The target was a DUF7674 domain-containing protein.

Target sequence: MTTLVKRKLRPQTADELWTVLTEIFPGFSAHCEDEEIQPETTLHFVMTDFTTYFGGNRDTFSESQLRKLALFINNAVSVGDNLENAIGTCFLEHLRQVRGYKILAPFLSRQAKDKTHA

Starting minibinder sequence: SEERLKEFIYKVSEYIRAIKELLKYLYYLIKRLIKAIKSGDFKKAKRDIKKIIKTISFILYIIYLMLSEIIKYLEEEEEEEEEED

In silico complex, binder last:
């Protein structure tokens, strides 16, 4: 139980991260043209693809989806590991450019918001 | 100061790590594109080209962010030296 919950809150592989994001946003799975995650795929690959999906679909999300995403991000940016690096550089730093900042910002922590300033 | 230098090095290191990961992805995508072309799967090749373009765009933006941090750090160092004079 604890190990599974810990992995969902802090995915360590691209497959685990993809699973977390598609559970919140089922439409993300259709956005991915490949049926399965390849061994070469990293956390940064997934976050890059997700950022494009998020910006392109920003008008379609429920508040519940946005709150779940923000909770995941807020927990992820507190540790300074590879997951935080991927979320920070490949998603948060690009959030204003893909016009996703306004819909997500109300639910982001100060730490997460500080990473959106670029 | 020592603290500002440590924070600067950490931040640049974070950008370098991201660039390295995206370069690995770019290399993988190029290999995948070549396979798609050899097999005549031009729909797959087109999708791979789109991903390659997106990945290059992310790399260039992260490089821009890193260079901006370097300039910011150098300007702050110049301001401290002027205040000490």
């Amino acid at each position: 139980m604890t190990t599974l919950v810990k992995r969902k809150l802090r995915p360590q592989t691209a497959d685990e991260l993809w699973t977390v994001l598609t559970e919140i946003f089922p439409g993300f799975s259709a956005h991915c043209e490949d049926e399965e995650i390849q061994p070469e795929t990293t956390l940064h690959f997934v976050m890059t693809d997700f950022t494009t999906y998020f910006g392109g679909n920003r008008d379609t999300f429920s508040e519940s989806q946005l709150r779940k995403l923000a909770l995941f991000i807020n927990n992820a940016v507190s540790v300074g590991d590879n997951l935080e690096n991927a979320i920070g550089t490949c998603f948060l730093e690009h959030l204003r450019q893909v016009r996703g900042y306004k819909i997500l910002a109300p639910f982001l922590s100060r730490q997460a918001k500080d990473k959106t300033h670029a | 100061s020592e603290e500002r230098l440590k924070e600067f090095i950490y931040k640049v290191s974070e950008y370098i790590r991201a660039i390295k990961e995206l370069l690995k992805y770019l290399y993988y995508l190029i290999k995948r594109l070549i396979k798609a072309i050899k097999s005549g799967d031009f729909k797959k090749a087109k999708r791979d080209i789109k991903k390659i373009i997106k990945t290059i765009s992310f790399i260039l933006y992260i490089i821009y962010l890193m260079l901006s941090e370097i300039i910011k750090y150098l300007e702050e160092e110049e301001e401290e030296e002027e205040e000490e004079d």

All structures and effects on binding below came from a structure prediction model, so they are plausible estimates rather than measurements.

The first mutant, E21G/Y28M/R32K, had a strongly negative predicted effect relative to the starting design, which served as the initial baseline. All three positions lay on the binder's first helix, where E21 had rested against target H44, Y28 had lain against target Q38 and E40, and R32 had formed a salt bridge with target D34. The mutant could not be placed reliably on the target, so its new contacts were unknown, and this comparison alone could not assign the damage to any one mutation.

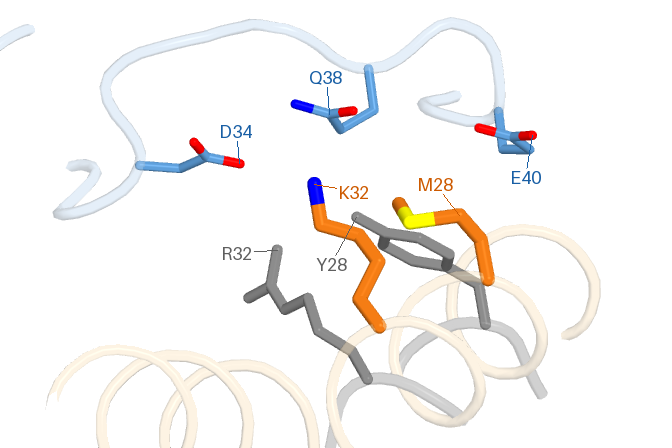
Y28M and R32K are shown with target D34, Q38 and E40, with old side chains in gray, new ones in orange and target residues in blue. The close-ups each come from a single predicted structure, whose polar contacts are dashed; a bond that most other predictions lack is treated as absent in the text.

R47K, on the binder's second helix, was predicted to be neutral. The arginine had leaned on target E33 and formed a salt bridge with it, whereas the lysine paired with neighboring D34. One positive side chain could apparently stand in for another beside this acidic stretch. The baseline was kept.

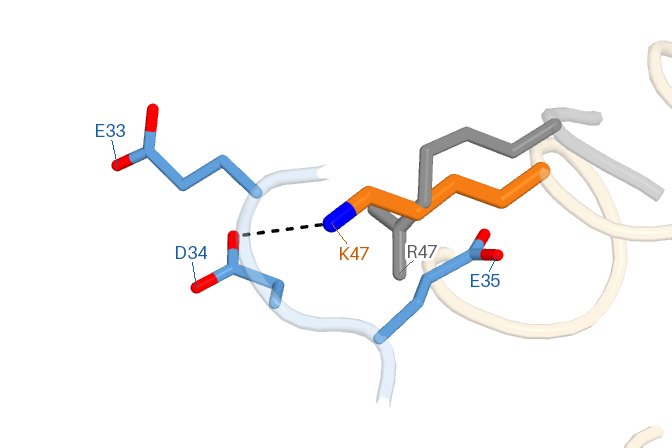
R47K is shown beside target E33, D34 and E35.

For R17N, on the first helix, predicted binding was essentially unchanged. Like the arginine, the asparagine sat against target N85, and it added hydrogen bonds to target N82 and N85. Nearby, binder E14 gained a salt bridge with target K115 but also came close to the like charge of target E84. These gains and costs may have offset each other, and the mutation was not adopted.

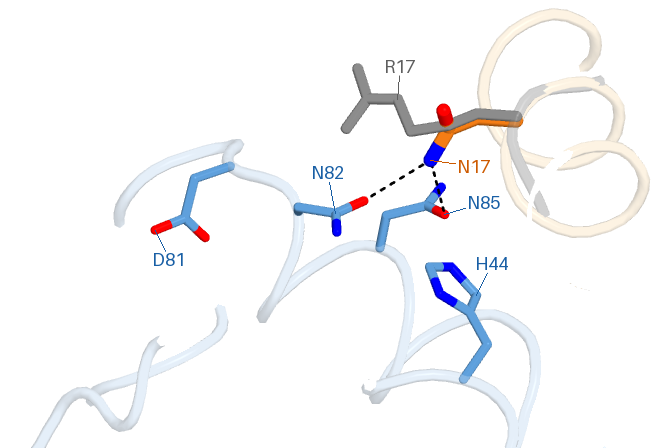
R17N is shown with target H44, D81, N82 and N85.

The predicted effect of L22V was strongly negative. The leucine had reached from the first helix to target H44 and C90, and with valine there was no dependable bound arrangement. Valine is also hydrophobic, but it is shorter, branches next to the backbone and is less favorable in a helix. Lost reach, a less stable helix or both could have accounted for the result, and the baseline retained leucine.

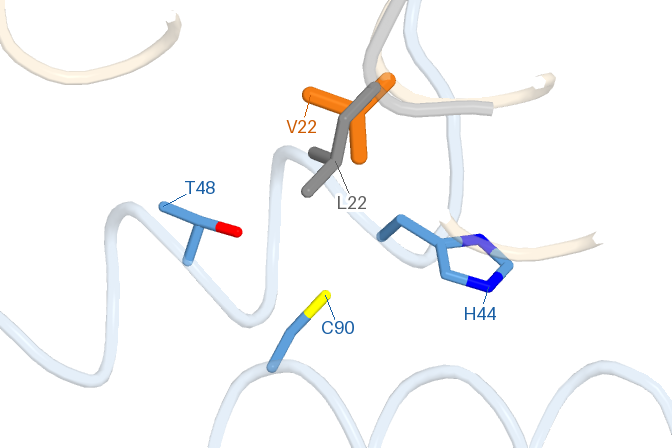
L22V is shown near target H44, T48 and C90.

Y28L/F58L/L65V produced a large negative predicted effect. In the baseline, binder Y28 had touched target Q38 and E40. On the second helix, F58 had nestled among target T48, T51, C90 and H94, and L65 had met target E93. Each mutation made a side chain smaller, which may have removed too much packing at once, but the mutant's position on the target was too uncertain to check this. None of the mutations was kept.

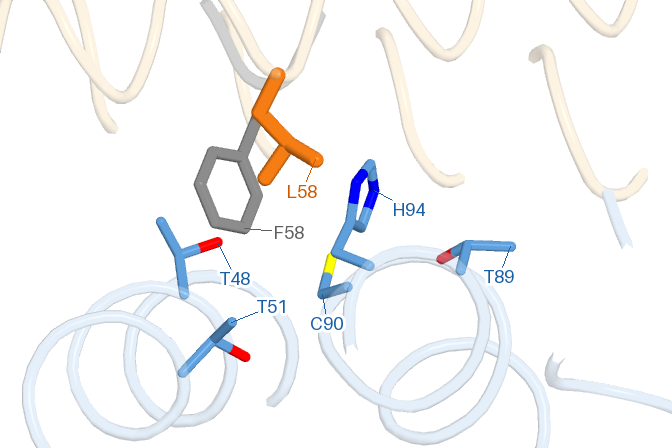
F58L is shown among target T48, T51, T89, C90 and H94.

With A18G, the predicted effect was positive. The alanine, on the first helix, had pressed against target T89, while the glycine only grazed target H44, N85 and T89. Elsewhere, binder Y25 gained contact with target T48, binder Y28 reached target F45, and binder S57 made a hydrogen bond to target Q97. In exchange, binder Y15 lost its contact with target T89 and its hydrogen bond to E93, and binder R47 no longer leaned on target E33. Glycine usually costs helix stability, but removing the methyl group may have let the helices settle more favorably on the target. This mutant became the baseline.

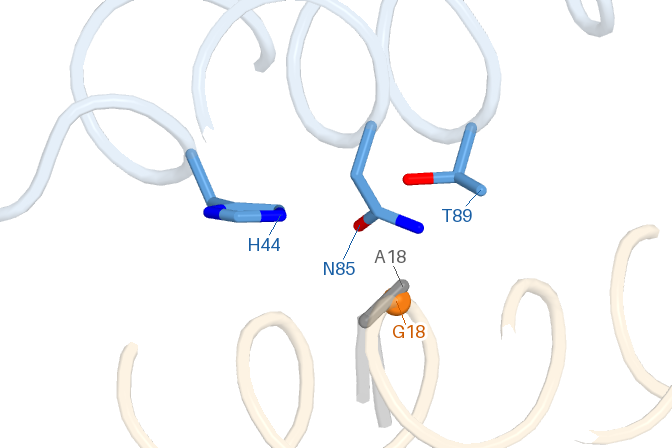
A18G is shown with target H44, N85 and T89.

Adding E21G had a strongly negative predicted effect. The glutamate had hydrogen bonded to target T42 and lain against H44, and without it no credible complex emerged. The mutation removed the side chain responsible for those contacts and put another glycine about a turn from binder G18, possibly loosening the helix. It also suggested that E21G could have been enough to spoil the first mutant. The baseline kept E21.

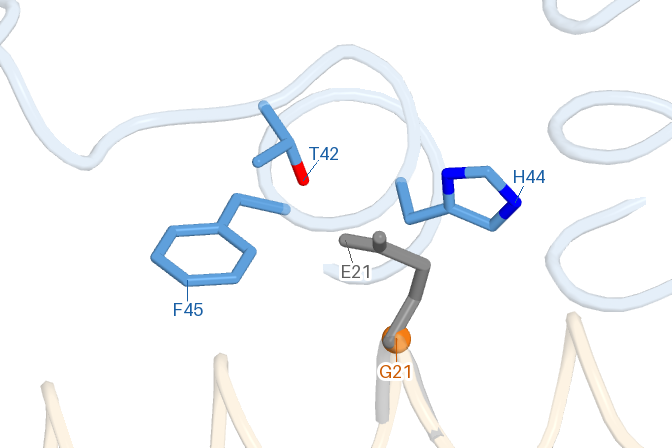
E21G is shown with target T42, H44 and F45, with the mutant laid onto the earlier design's pose.

F58M had a positive effect on predicted binding. The phenylalanine had contacted target T48, T51, H94, Q97 and V98, whereas the methionine lay against T48, C90 and H94, and the binder shifted. Binder Y15 recovered its hydrogen bond to target E93, the backbone of binder G18 bonded to target N85, and binder L22 met target H44. Binder Y25, Y28 and R32 lost their packing against target T48, F45 and E35, respectively. A flexible, unbranched hydrophobic side chain perhaps fitted between these target helices more easily than a rigid ring. F58M joined A18G in the baseline.

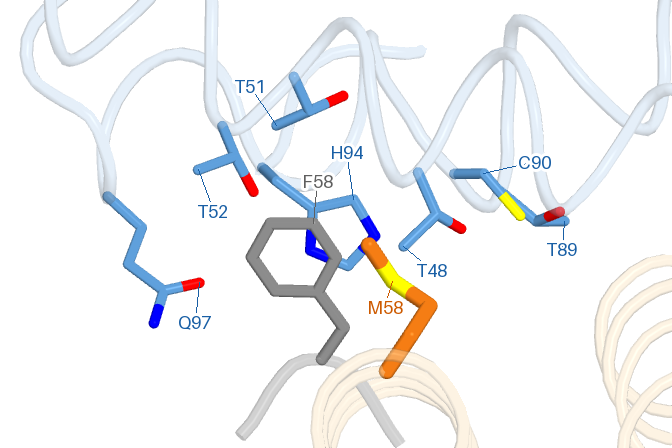
F58M is shown among target T48, T51, T52, T89, C90, H94 and Q97.

L65S made no appreciable difference to predicted binding. The leucine had rested on target E93 and H117, while the small, polar serine merely brushed E93 and H94. The leucine's packing therefore seemed dispensable in this setting, although the serine offered no advantage and was not retained.

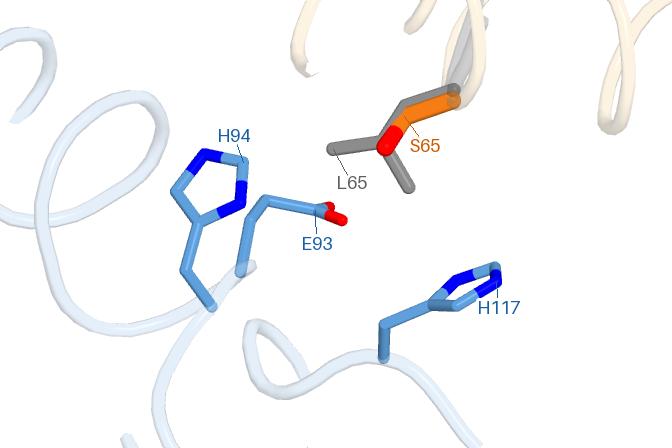
L65S is shown beside target E93, H94 and H117.

The predicted effect of D85N was neutral. This residue lay in the loop at the binder's C-terminus, and neither aspartate nor asparagine made lasting contact with the target. Removing a charge away from the interface presumably mattered little, and the baseline stood.

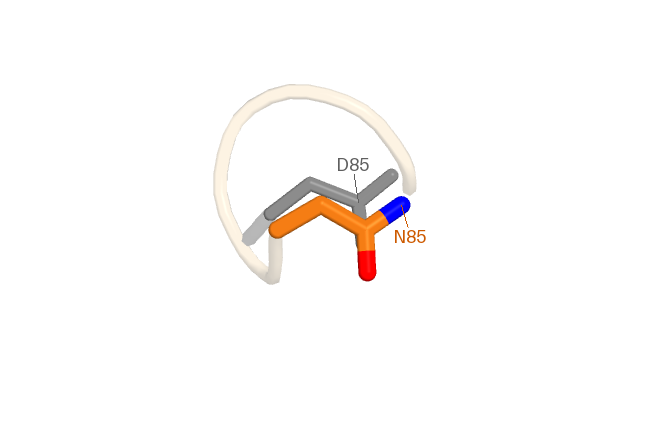
D85N is shown on the binder, with no target residue close enough to be drawn.

For R47K/K54M/L65F, the predicted effect was positive. Along the second helix, R47 had simply touched target E33, and K47 formed a salt bridge with it. Binder K54 had lain against target F45 and paired with D49, whereas M54 only skimmed target T52, Q97 and V98. Binder F65 kept the leucine's contact with target H117 but not with E93.

The binder also moved, so that its E21 met and hydrogen bonded to target T42 and its L22 traded target H44 for T48. The backbone bond from binder G18 to target N85 disappeared, as did a contact between binder Y25 and target E40. The benefit may have come from this overall repositioning, and no single mutation could be credited, although R47K alone had been neutral in the starting design. All three were carried into the baseline.

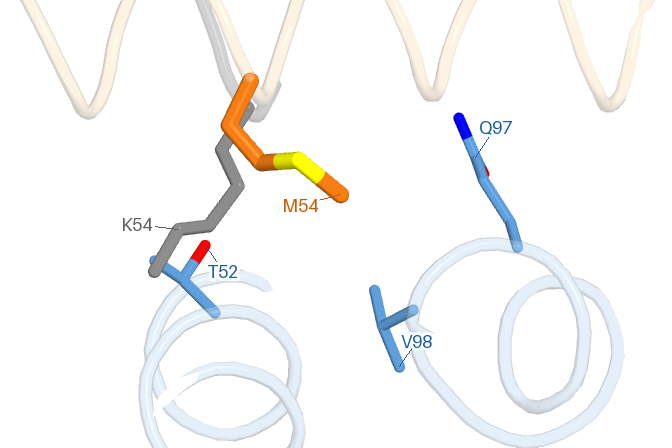
K54M is shown with target T52, Q97 and V98, with the old binder laid onto the new pose.

K11R left predicted binding about where it had been. Neither lysine nor arginine at this first-helix position engaged the target consistently, and the exchange preserved the positive charge, so there was little apparent reason for a difference. The baseline kept its lysine.

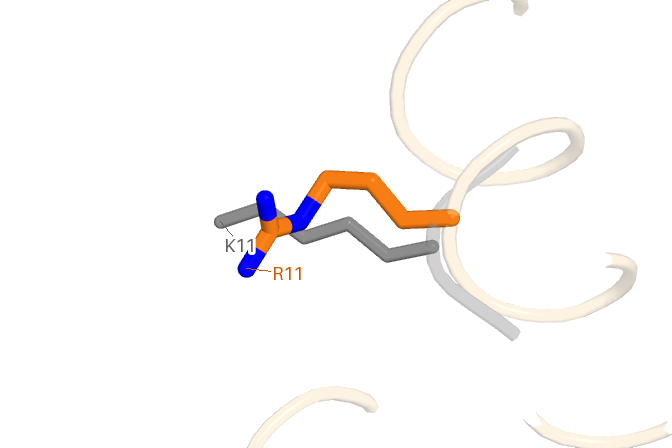
K11R is shown on the binder, with no target residue near enough to appear.

M54L had a negative predicted effect. The leucine settled against target T52, which the methionine had hardly reached, and binder K47 gained a salt bridge with target D34. However, binder Y15 lost its hydrogen bond to target E93, binder S57 lost its backbone hydrogen bond to target Q97, and binder M58 parted from target T51. The branched side chain may have made its own contact at the expense of the wider fit. Methionine stayed in the baseline.

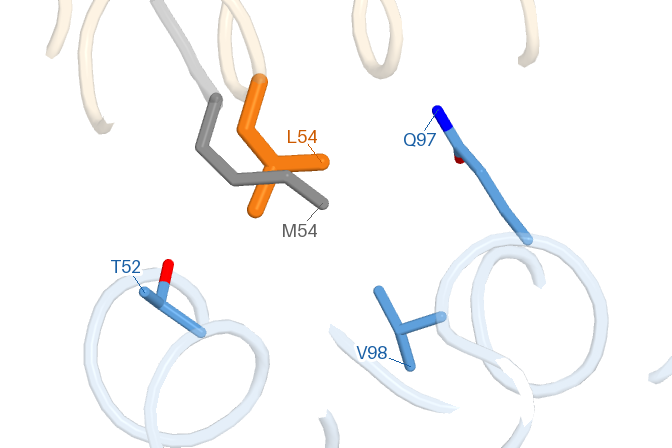
M54L is shown near target T52, Q97 and V98.

The predicted effect of E21S/Y28R/F65Y was negative. The binder adopted a different pose, in which S21 still touched target T42 but hydrogen bonded to the backbone of target E40, giving up the glutamate's bond to T42 and its contact with H44. Where binder Y28 had rested on target F45, R28 lay against target I37 and bonded to the backbone of Q38. Binder Y65 met target T89 and hydrogen bonded to E93, replacing the phenylalanine's contact with H117. The new polar contacts apparently did not compensate for leaving the earlier arrangement, though the share of each mutation was unclear. The baseline was unchanged.

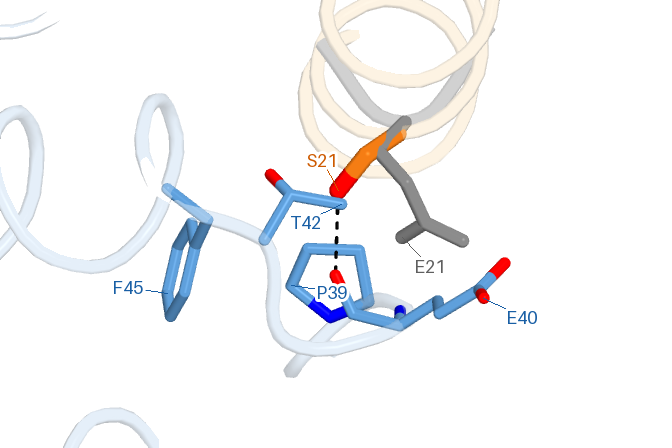
E21S is shown with target P39, E40, T42 and F45, with the old binder laid onto the new pose.

R17K was neutral in its predicted effect. The lysine lay against target N85 just as the arginine had, and it was not adopted. Together with the earlier asparagine, this suggested that binder position 17 could accept several polar side chains, each able to maintain that contact.

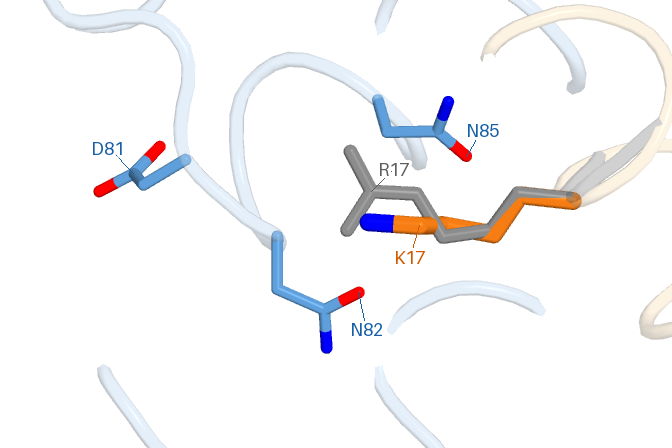
R17K is shown beside target D81, N82 and N85.

L22I/M54L/I62V had a large negative effect on predicted binding. Binder I22 retained the leucine's contact with target C90 but lost T48. Binder L54 pressed on target T52 and V98, which the methionine had only grazed, and V62 made just glancing contact with target T89, E93 and H94, where I62 had sat against T89. Binder Y25 gained packing and a hydrogen bond with target D49. M54L had been unfavorable alone, and isoleucine shares the branching of the valine tried at position 22, so several costs may have accumulated. The mutant did not replace the baseline.

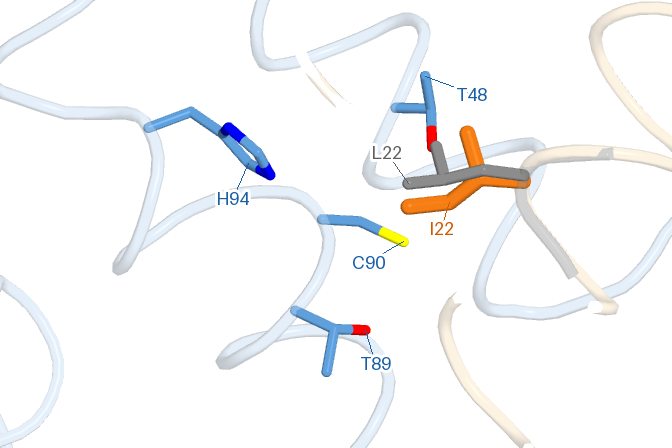
L22I is shown among target T48, T89, C90 and H94.

The best design overall carried A18G/R47K/K54M/F58M/L65F. Its predicted effect relative to the start was strongly positive, and its interface was modelled with confidence.

Final minibinder sequence: SEERLKEFIYKVSEYIRGIKELLKYLYYLIKRLIKAIKSGDFKKAKKDIKKIIMTISMILYIIYFMLSEIIKYLEEEEEEEEEED

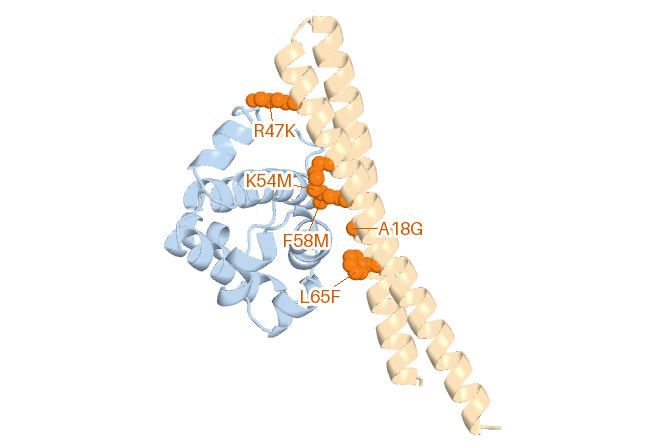
The whole final complex is shown with the target in pale blue, the binder in pale orange and the side chains that differ from the start as orange spheres.

Taken together, the predictions favored two binder helices presenting hydrophobic side chains to the target surface around T48, T51, T89, C90 and H94. At its center they preferred leucine over valine at binder position 22, methionine over phenylalanine at 58, and glycine over alanine at 18. Glutamate at 21, reaching target T42 and H44, was strongly preferred to glycine, and methionine did better than leucine at 54 despite making little contact. In the final model, binder I62 covered target T89, binder Y25 and Y28 lay against target F45, and binder Y61 met target H94 and Q97, though none of these was tested alone.

Around that center, the favored design placed hydrogen bonds from binder E14, Y15 and S57 to target N85, E93 and Q97, and set the positive binder residues R32, K47 and K51 against target E35, E33 and D49, respectively. Binder positions 11, 17, 47, 65 and 85 tolerated the single substitutions tried. The predictions argued against stripping the side chain from position 21, branching next to the backbone at 22, using leucine at 54, or shrinking several packing residues together.